# Designing an antibody Fv against an ADF-H domain-containing protein

Target sequence (residues written without a prefix): MSTLNVSSDFFSEGVIKVFNDMKKCKKAVLFCLSEDKKNIILEEGKEILVGDVGQTVDDPYTTFVKMLPDKDCRYALYDATYETKESKEEDLVFIFWAPESAPLKSKMIYASSKDAFKKKPTGIKHELQANCYEEIKDRCTLAEKLGGSAVISLEGKPL

Starting Fv (heavy chain H: and light chain L:, each numbered sequentially): VH: EVQLEESGPELVRPGTSVKISCKASGYDVTELIIGWVKQRPGHGFEWIGDIDPRTGHITNNEKFRGKAILTADTSSSTAYMQLSSLTSEDSAVYFCARFGLTIYGLDYWGQGTSVTVSS VL: DIVLTQAAFSNPVTLGASASISCRSSKSIVVNPIKGNLYWYLQKPGQSPQLLIYQISNRFSGAPDRFSGSGSGTDFTLRISRVEAEDVGVYYCAQGTVWSITFGGGTKLEIK

Structure prediction before any mutation:
Amino acid sequence: MSTLNVSSDFFSEGVIKVFNDMKKCKKAVLFCLSEDKKNIILEEGKEILVGDVGQTVDDPYTTFVKMLPDKDCRYALYDATYETKESKEEDLVFIFWAPESAPLKSKMIYASSKDAFKKKPTGIKHELQANCYEEIKDRCTLAEKLGGSAVISLEGKPL
Amino acid sequence: EVQLEESGPELVRPGTSVKISCKASGYDVTELIIGWVKQRPGHGFEWIGDIDPRTGHITNNEKFRGKAILTADTSSSTAYMQLSSLTSEDSAVYFCARFGLTIYGLDYWGQGTSVTVSS
Amino acid sequence: DIVLTQAAFSNPVTLGASASISCRSSKSIVVNPIKGNLYWYLQKPGQSPQLLIYQISNRFSGAPDRFSGSGSGTDFTLRISRVEAEDVGVYYCAQGTVWSITFGGGTKLEIK
């Protein structure tokens, strides 16, 4: 069972396994508060597999944004594929989704746990916080974090 | 400046209800949670519960379930607590207080509302 | 549930001297927004409580710099350097999460 605890021992074997799965087979995953509200855990059924991209998932970024709820917070790990004029890049992005309609206590819990969550997985290269769909839907928002004006496409879509 | 202004003292009879108001100013009331705390001599402070004014979400102390009903009216920047079926045990000073995002606790308090339940 | 224990009275102090107020928790407190946080409040006579210290040792805006908090585990201390007449009141420790708050019984500061 994957759990998040804000203490120094909060990373469990399950959280590390999710991170390793991102490197091998997962394009995107979400994390949410557990039902008892004491842990941040992997959200079952909220993922995009690498093998689905180009098959059942035409645009993984749009599909990812559609997974985000309008009335609660989430963490996400997203494996972004993007291009500059010189190279094609692939980087792991940590995303904190904190929409305005989320309960304030949820916002407080996710905001305060964010640094502890980010510190244990290796390989996170970029971070993005988004507070509304208009912001996260705009690929330029993530592109700015990935490399600013040097980024010319995200997930094969020109900017 | 953040201020919470509570309604005035109440002298009430057992078995009745009372509604205390808490008007917020100096910040947008939709941005923070309003909590309620009871103080009696010899019993210290007891947290009653809190309300997210924008969404209406409530967290209650189980000891006060059915006793205290929390509401908010964002258009008037006012939170309310209604106490029902009053007894002498409900005689106390009741504070509203703001739940601060950065401290994760009560930062600014109202002046308190004295409720006296007397036959 | 966490129980916070405070002595009802401080050792009497003279004006200008230092005072310490202790708070003991029935469970270890690790500053964590989900599992706990420790606060100090002052209630002056006839007034509402005012926040002095949060997260064990962080001074809240407007609290005089002569107030400091310390401690870990189950034992916590509020120190007041150069006690002034205006510091008279009852000092409460409190522990809380985003879901609930528990208060100590309070310690009355006595001045000789």

All structures and effects described here come from computation, not experiment.

## H:H57Y/L:P33T

With H:H57Y/L:P33T in place, the binder is predicted to underperform the starting design. Originally, L:P33 in CDR-L1 rests against the target's S112, while H:H57 in CDR-H2 has no lasting contact. The mutant cannot be placed reliably on the target. Losing proline may relax a useful loop shape, but the tyrosine could equally be responsible. The starting sequence remains the working design.

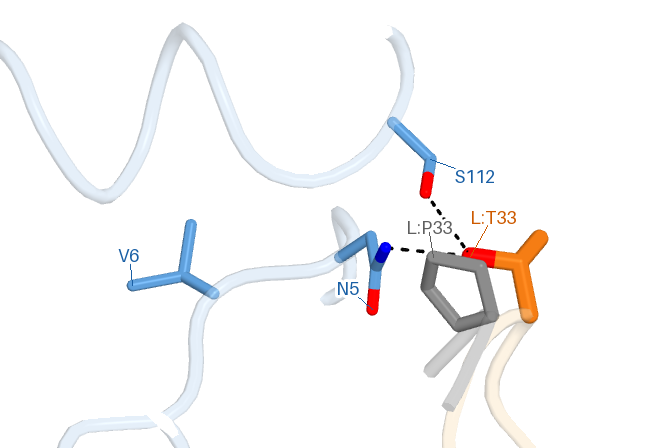
L:P33T near target N5, V6 and S112, with the old side chain in gray, the new one in orange and target residues in blue. These views use one predicted model apiece and draw its polar contacts as dashes; the text counts only contacts that most of the models share.

## H:D52Y/H:F99I

Grafting H:D52Y/H:F99I onto the working design loosens its predicted grip. H:D52 in CDR-H2 lies against L104 and hydrogen-bonds to its backbone, and H:F99 in CDR-H3 contacts M108. The mutant's pose is uncertain. Tyrosine may be too bulky to keep the backbone bond, and isoleucine may cover less of the methionine. Neither is kept.

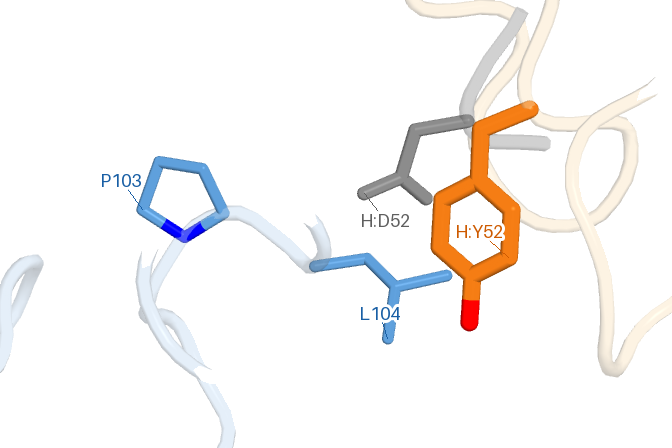
H:D52Y beside target P103 and L104.

## H:E31R/H:D52Q

Following H:E31R/H:D52Q, the binder is expected to bind about as tightly as the working design. Position H:31 in CDR-H1 only grazes L104, whichever charge it carries. H:Q52 preserves both the packing and the backbone bond with L104, suggesting that this bond needs no formal charge. New contacts, H:H57 with P103 and L:V98 with K105, bring no net gain, and the working design stands.

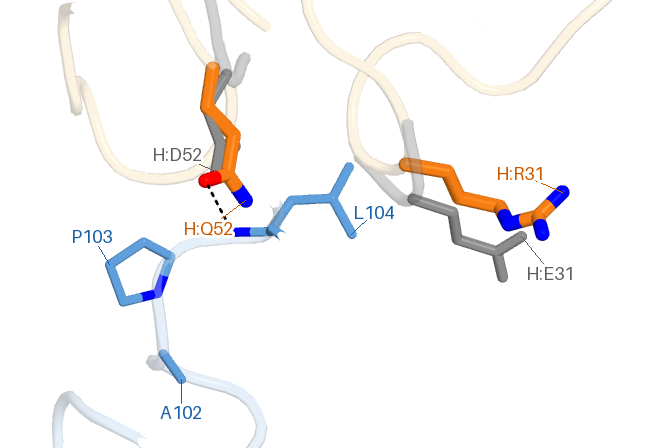
H:E31R and H:D52Q with target A102, P103 and L104.

## H:D52G/L:V98I

The modelled interface after H:D52G/L:V98I is plausibly less stable. In the working design, L:V98 in CDR-L3 nestles against the helical residues M108 and I109 while its backbone hydrogen-bonds to K105. No dependable pose emerges for the mutant. Glycine lacks a side chain to bond with L104, and isoleucine may crowd the helix, but the two effects cannot be separated. Both are dropped.

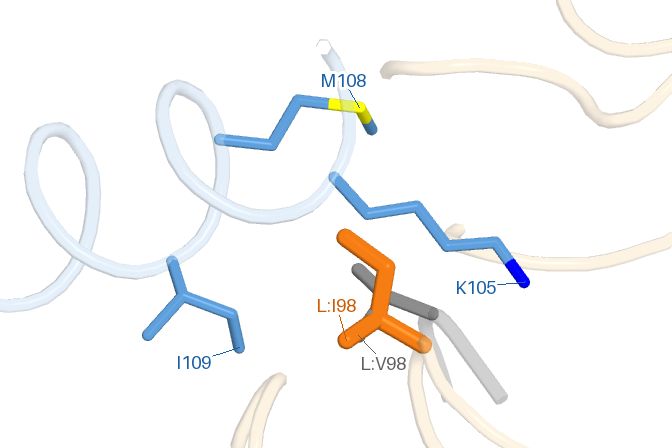
L:V98I beside target K105, M108 and I109.

## H:D50V/H:H57Y

With H:D50V/H:H57Y, the binder is expected to bind far less tightly. H:D50 in CDR-H2 forms a salt bridge with K105, which valine cannot do, and the mutant has no well-defined placement. An unpaired lysine charge is a likely cost, although H:H57Y has now appeared in two weaker mutants and may contribute. The pair is discarded.

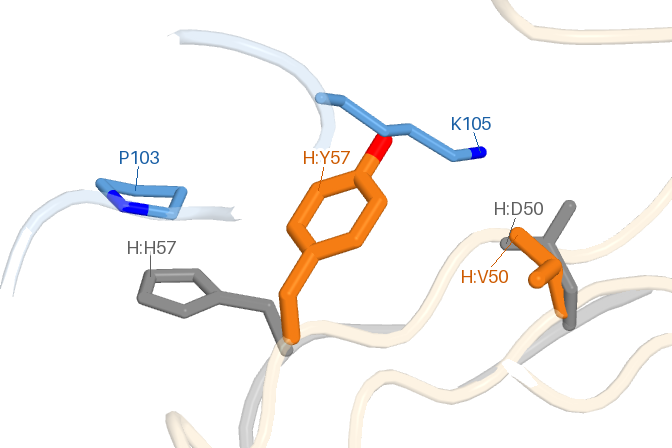
H:D50V and H:H57Y laid onto the earlier design's pose, near target P103 and K105.

## H:I33N/H:T59R

With H:I33N/H:T59R in place, the binder is predicted to underperform the working design by a wide margin. H:I33 in CDR-H1 supplies a nonpolar surface for L104 and K105, and H:T59 in CDR-H2 hydrogen-bonds to K105. The mutant's position is unresolved. Asparagine probably suits that surface poorly, and arginine would bring a positive charge toward the lysine. Neither is retained.

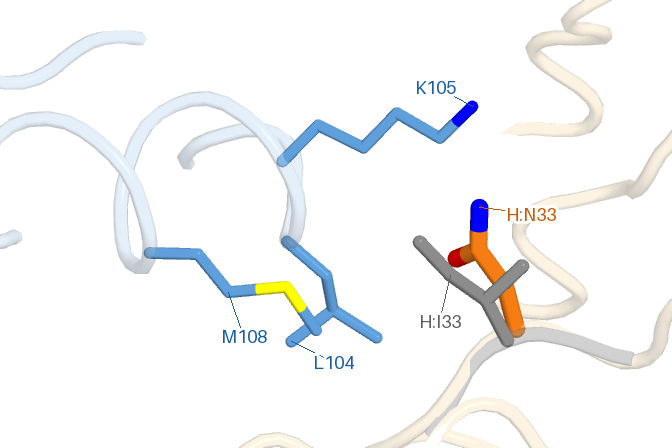
H:I33N laid onto the earlier design's pose, near target L104, K105 and M108.

## H:D52E/H:Y104F

Grafting H:D52E/H:Y104F onto the working design improves its predicted grip. Glutamate keeps the interactions with L104 and, being one methylene longer, also reaches P103. In CDR-H3, H:F104 stays on M108 but exchanges the tyrosine's S112 contact for M1. H:H57 gains P103 and L:V98 gains side-by-side contact with K105, as they did without benefit in H:E31R/H:D52Q. Added nonpolar contact may explain the gain, though neither substitution is isolated. This mutant becomes the working design.

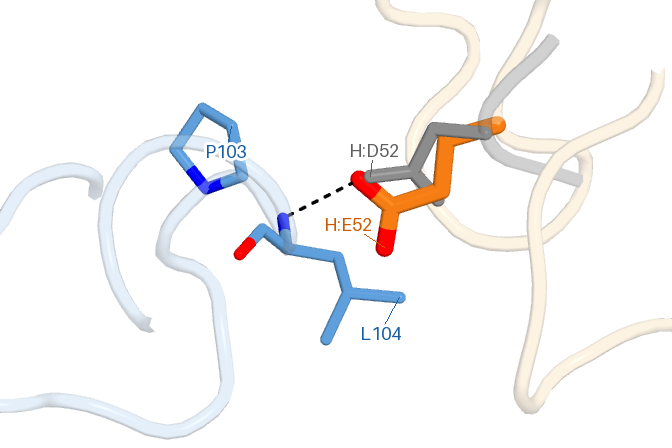
H:D52E beside target P103 and L104.

## H:T59S/H:L101R

Following H:T59S/H:L101R, the binder should, by prediction, bind about as tightly as the working design. Serine keeps the hydrogen bond to K105, so the hydroxyl appears to be what matters at H:59. In CDR-H3, H:L101 touches L104 and M108, whereas arginine retains only M108. Meanwhile H:F104 picks up S112, perhaps in compensation. The working design is unchanged.

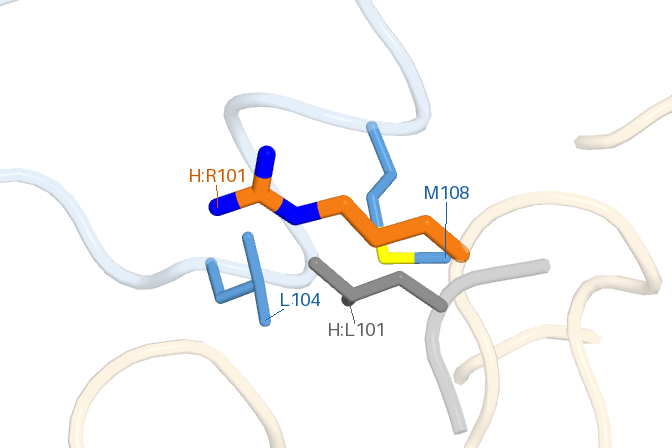
H:L101R near target L104 and M108.

## L:N32T/L:K35F

The modelled interface after L:N32T/L:K35F is plausibly as stable as before. In CDR-L1, L:N32 hydrogen-bonds to the T3 backbone and L:K35 leans on N5. Their replacements make only glancing contacts, threonine with L4 and N5, and phenylalanine with S7 and K38. The original contacts with the target's N-terminus therefore seem to add little. Neither substitution is carried forward.

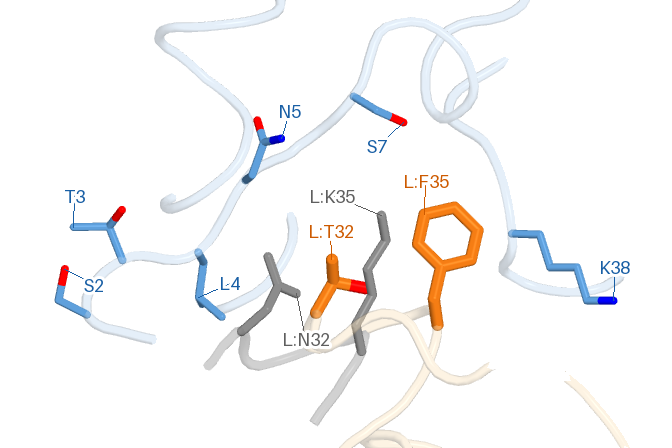
L:N32T and L:K35F with target S2, T3, L4, N5, S7 and K38.

## H:L101E/H:F104V

With H:L101E/H:F104V, the binder is expected to bind less tightly. Glutamate keeps M108 but loses L104, while valine gives up M1 and scarcely reaches M108. Since H:R101 also lost L104 without an overall penalty, the missing aromatic ring is the likelier cause, although the new negative charge may matter too. The mutant is set aside.

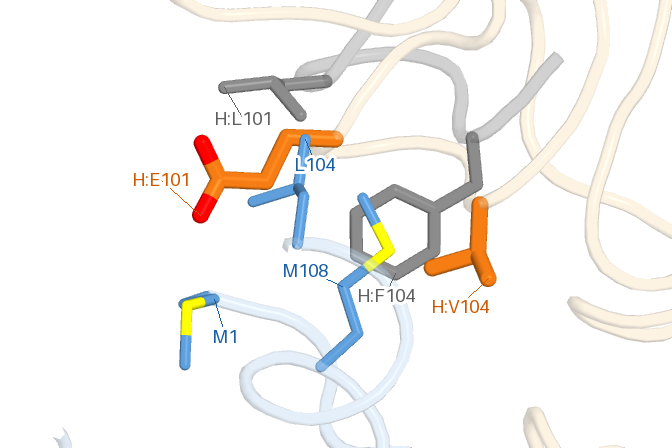
H:L101E and H:F104V near target M1, L104 and M108.

## H:T55V/H:F104Y

With H:T55V/H:F104Y in place, the binder is predicted to outperform the working design. H:T55 in CDR-H2 merely brushes S101 and A102, whereas valine, similar in shape but nonpolar, settles against the P103 ring. The restored H:Y104 holds M108 and loses M1. Each aromatic residue has now accompanied a gain, which suggests that either serves and that the P103 contact is the useful change. Both substitutions enter the working design.

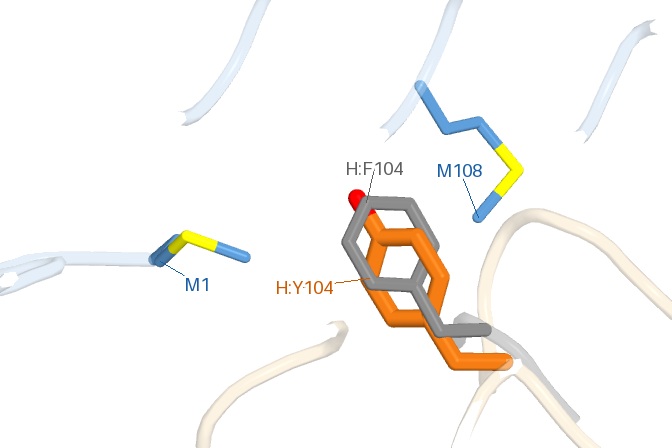
H:F104Y near target M1 and M108.

## H:I33T/H:D50N

Grafting H:I33T/H:D50N onto the working design greatly loosens its predicted grip. Both original residues engage K105, H:I33 through packing and H:D50 through the salt bridge. The mutant yields no trustworthy pose. Asparagine keeps aspartate's shape without its charge, and threonine offers less nonpolar surface, so either could undermine the lysine's site. The pair is rejected.

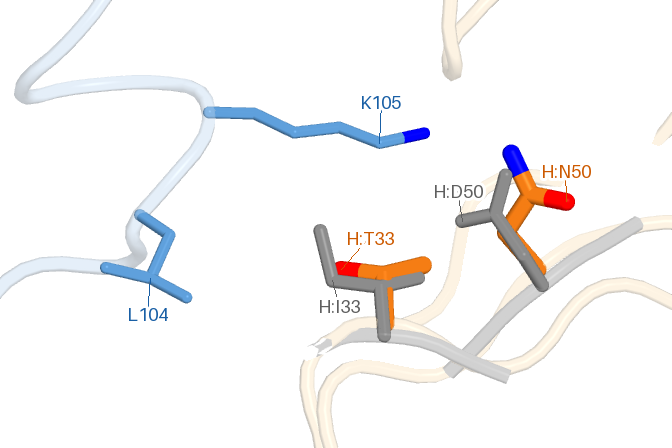
H:I33T and H:D50N laid onto the earlier design's pose, near target L104 and K105.

## H:E31Q/H:H57D

Following H:E31Q/H:H57D, the binder is predicted to bind more tightly. H:Q31 remains at the fringe of L104, like the glutamate before it. H:D57 keeps histidine's contact with P103 and adds a salt bridge to the loop residue K37. That bridge is the probable source of the gain, which comes despite lost packing of L:V98 with K105 and of L:W99 with I109. The mutant becomes the working design.

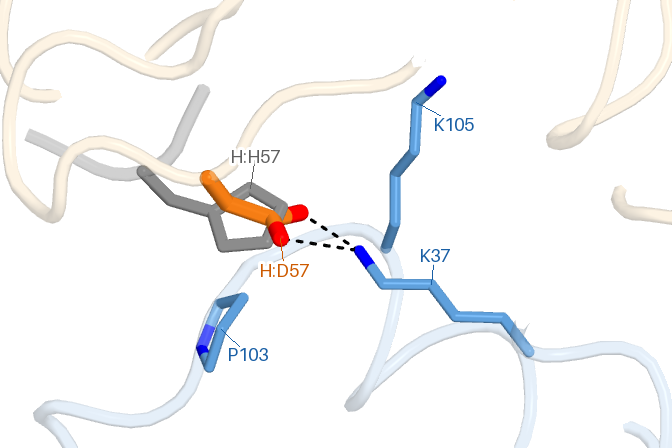
H:H57D with target K37, P103 and K105.

## H:D57R/L:K35E

The modelled interface after H:D57R/L:K35E is plausibly less stable. H:R57 still meets P103 but forfeits the K37 salt bridge. L:K35, which in the working design contacts S7 and pairs with D9, becomes a glutamate with no steady partner. The binder shifts, and H:R54 moves away from K107 and loses its hydrogen bonds to the E100 and A102 backbone. New CDR-H3 contacts with M108 and L4 apparently cannot offset the two charge reversals, and neither is kept.

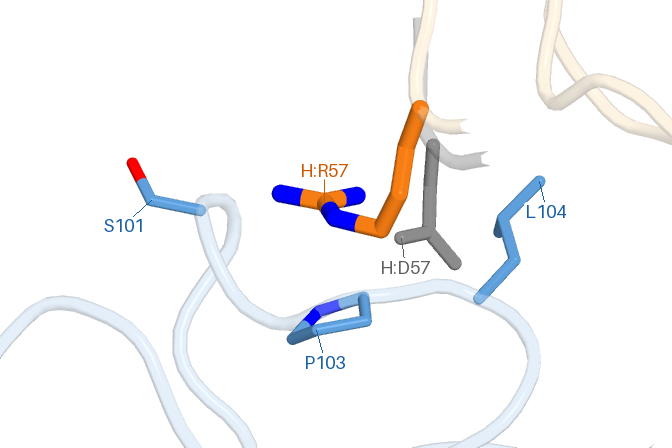
H:D57R near target S101, P103 and L104, with the old binder laid onto the new pose.

## The final design

The best design carries H:E31Q/H:D52E/H:T55V/H:H57D, with H:Y104 restored and the light chain unchanged. It is predicted to bind far better than the starting Fv, with moderate confidence in the modelled interface.

Final sequence: VH: EVQLEESGPELVRPGTSVKISCKASGYDVTQLIIGWVKQRPGHGFEWIGDIEPRVGDITNNEKFRGKAILTADTSSSTAYMQLSSLTSEDSAVYFCARFGLTIYGLDYWGQGTSVTVSS VL: DIVLTQAAFSNPVTLGASASISCRSSKSIVVNPIKGNLYWYLQKPGQSPQLLIYQISNRFSGAPDRFSGSGSGTDFTLRISRVEAEDVGVYYCAQGTVWSITFGGGTKLEIK

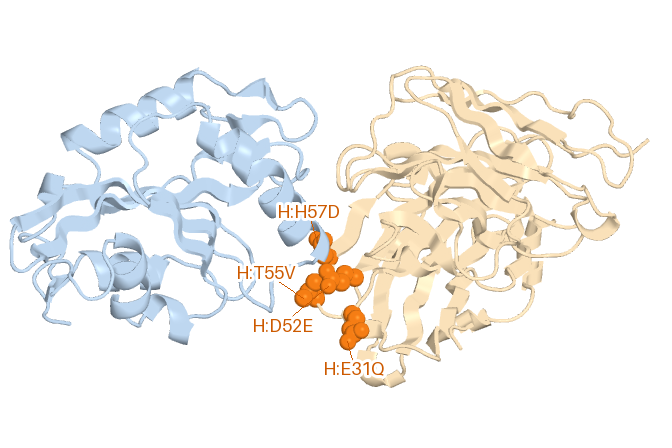
The whole final complex, with the target in pale blue, the binder in pale orange and side chains that differ from the start as orange spheres.

## What the target wants

The predictions favor a binder built around K105, with aspartate at H:50, nonpolar isoleucine at H:33 and a small hydroxyl residue at H:59. Every mutant that replaces H:D50 or H:I33 fares far worse, although each carries a second substitution.

Nearby, the models favor glutamate at H:52 to bond with the L104 backbone, valine at H:55 to cover P103, and aspartate at H:57 to pair with K37. The helix bearing M108 and I109 suits an aromatic residue at H:104 and the nonpolar L:I34 and L:V98. L:W99 covers V6, S7, K37 and K38, though its importance is untested. H:31 appears tolerant.

The changes to avoid, on these predictions, are removing the charge at H:50, making H:33 polar, placing glycine or tyrosine at H:52, shrinking H:104 to valine, putting tyrosine at H:57, and setting like charges opposite K105, K37 or D9.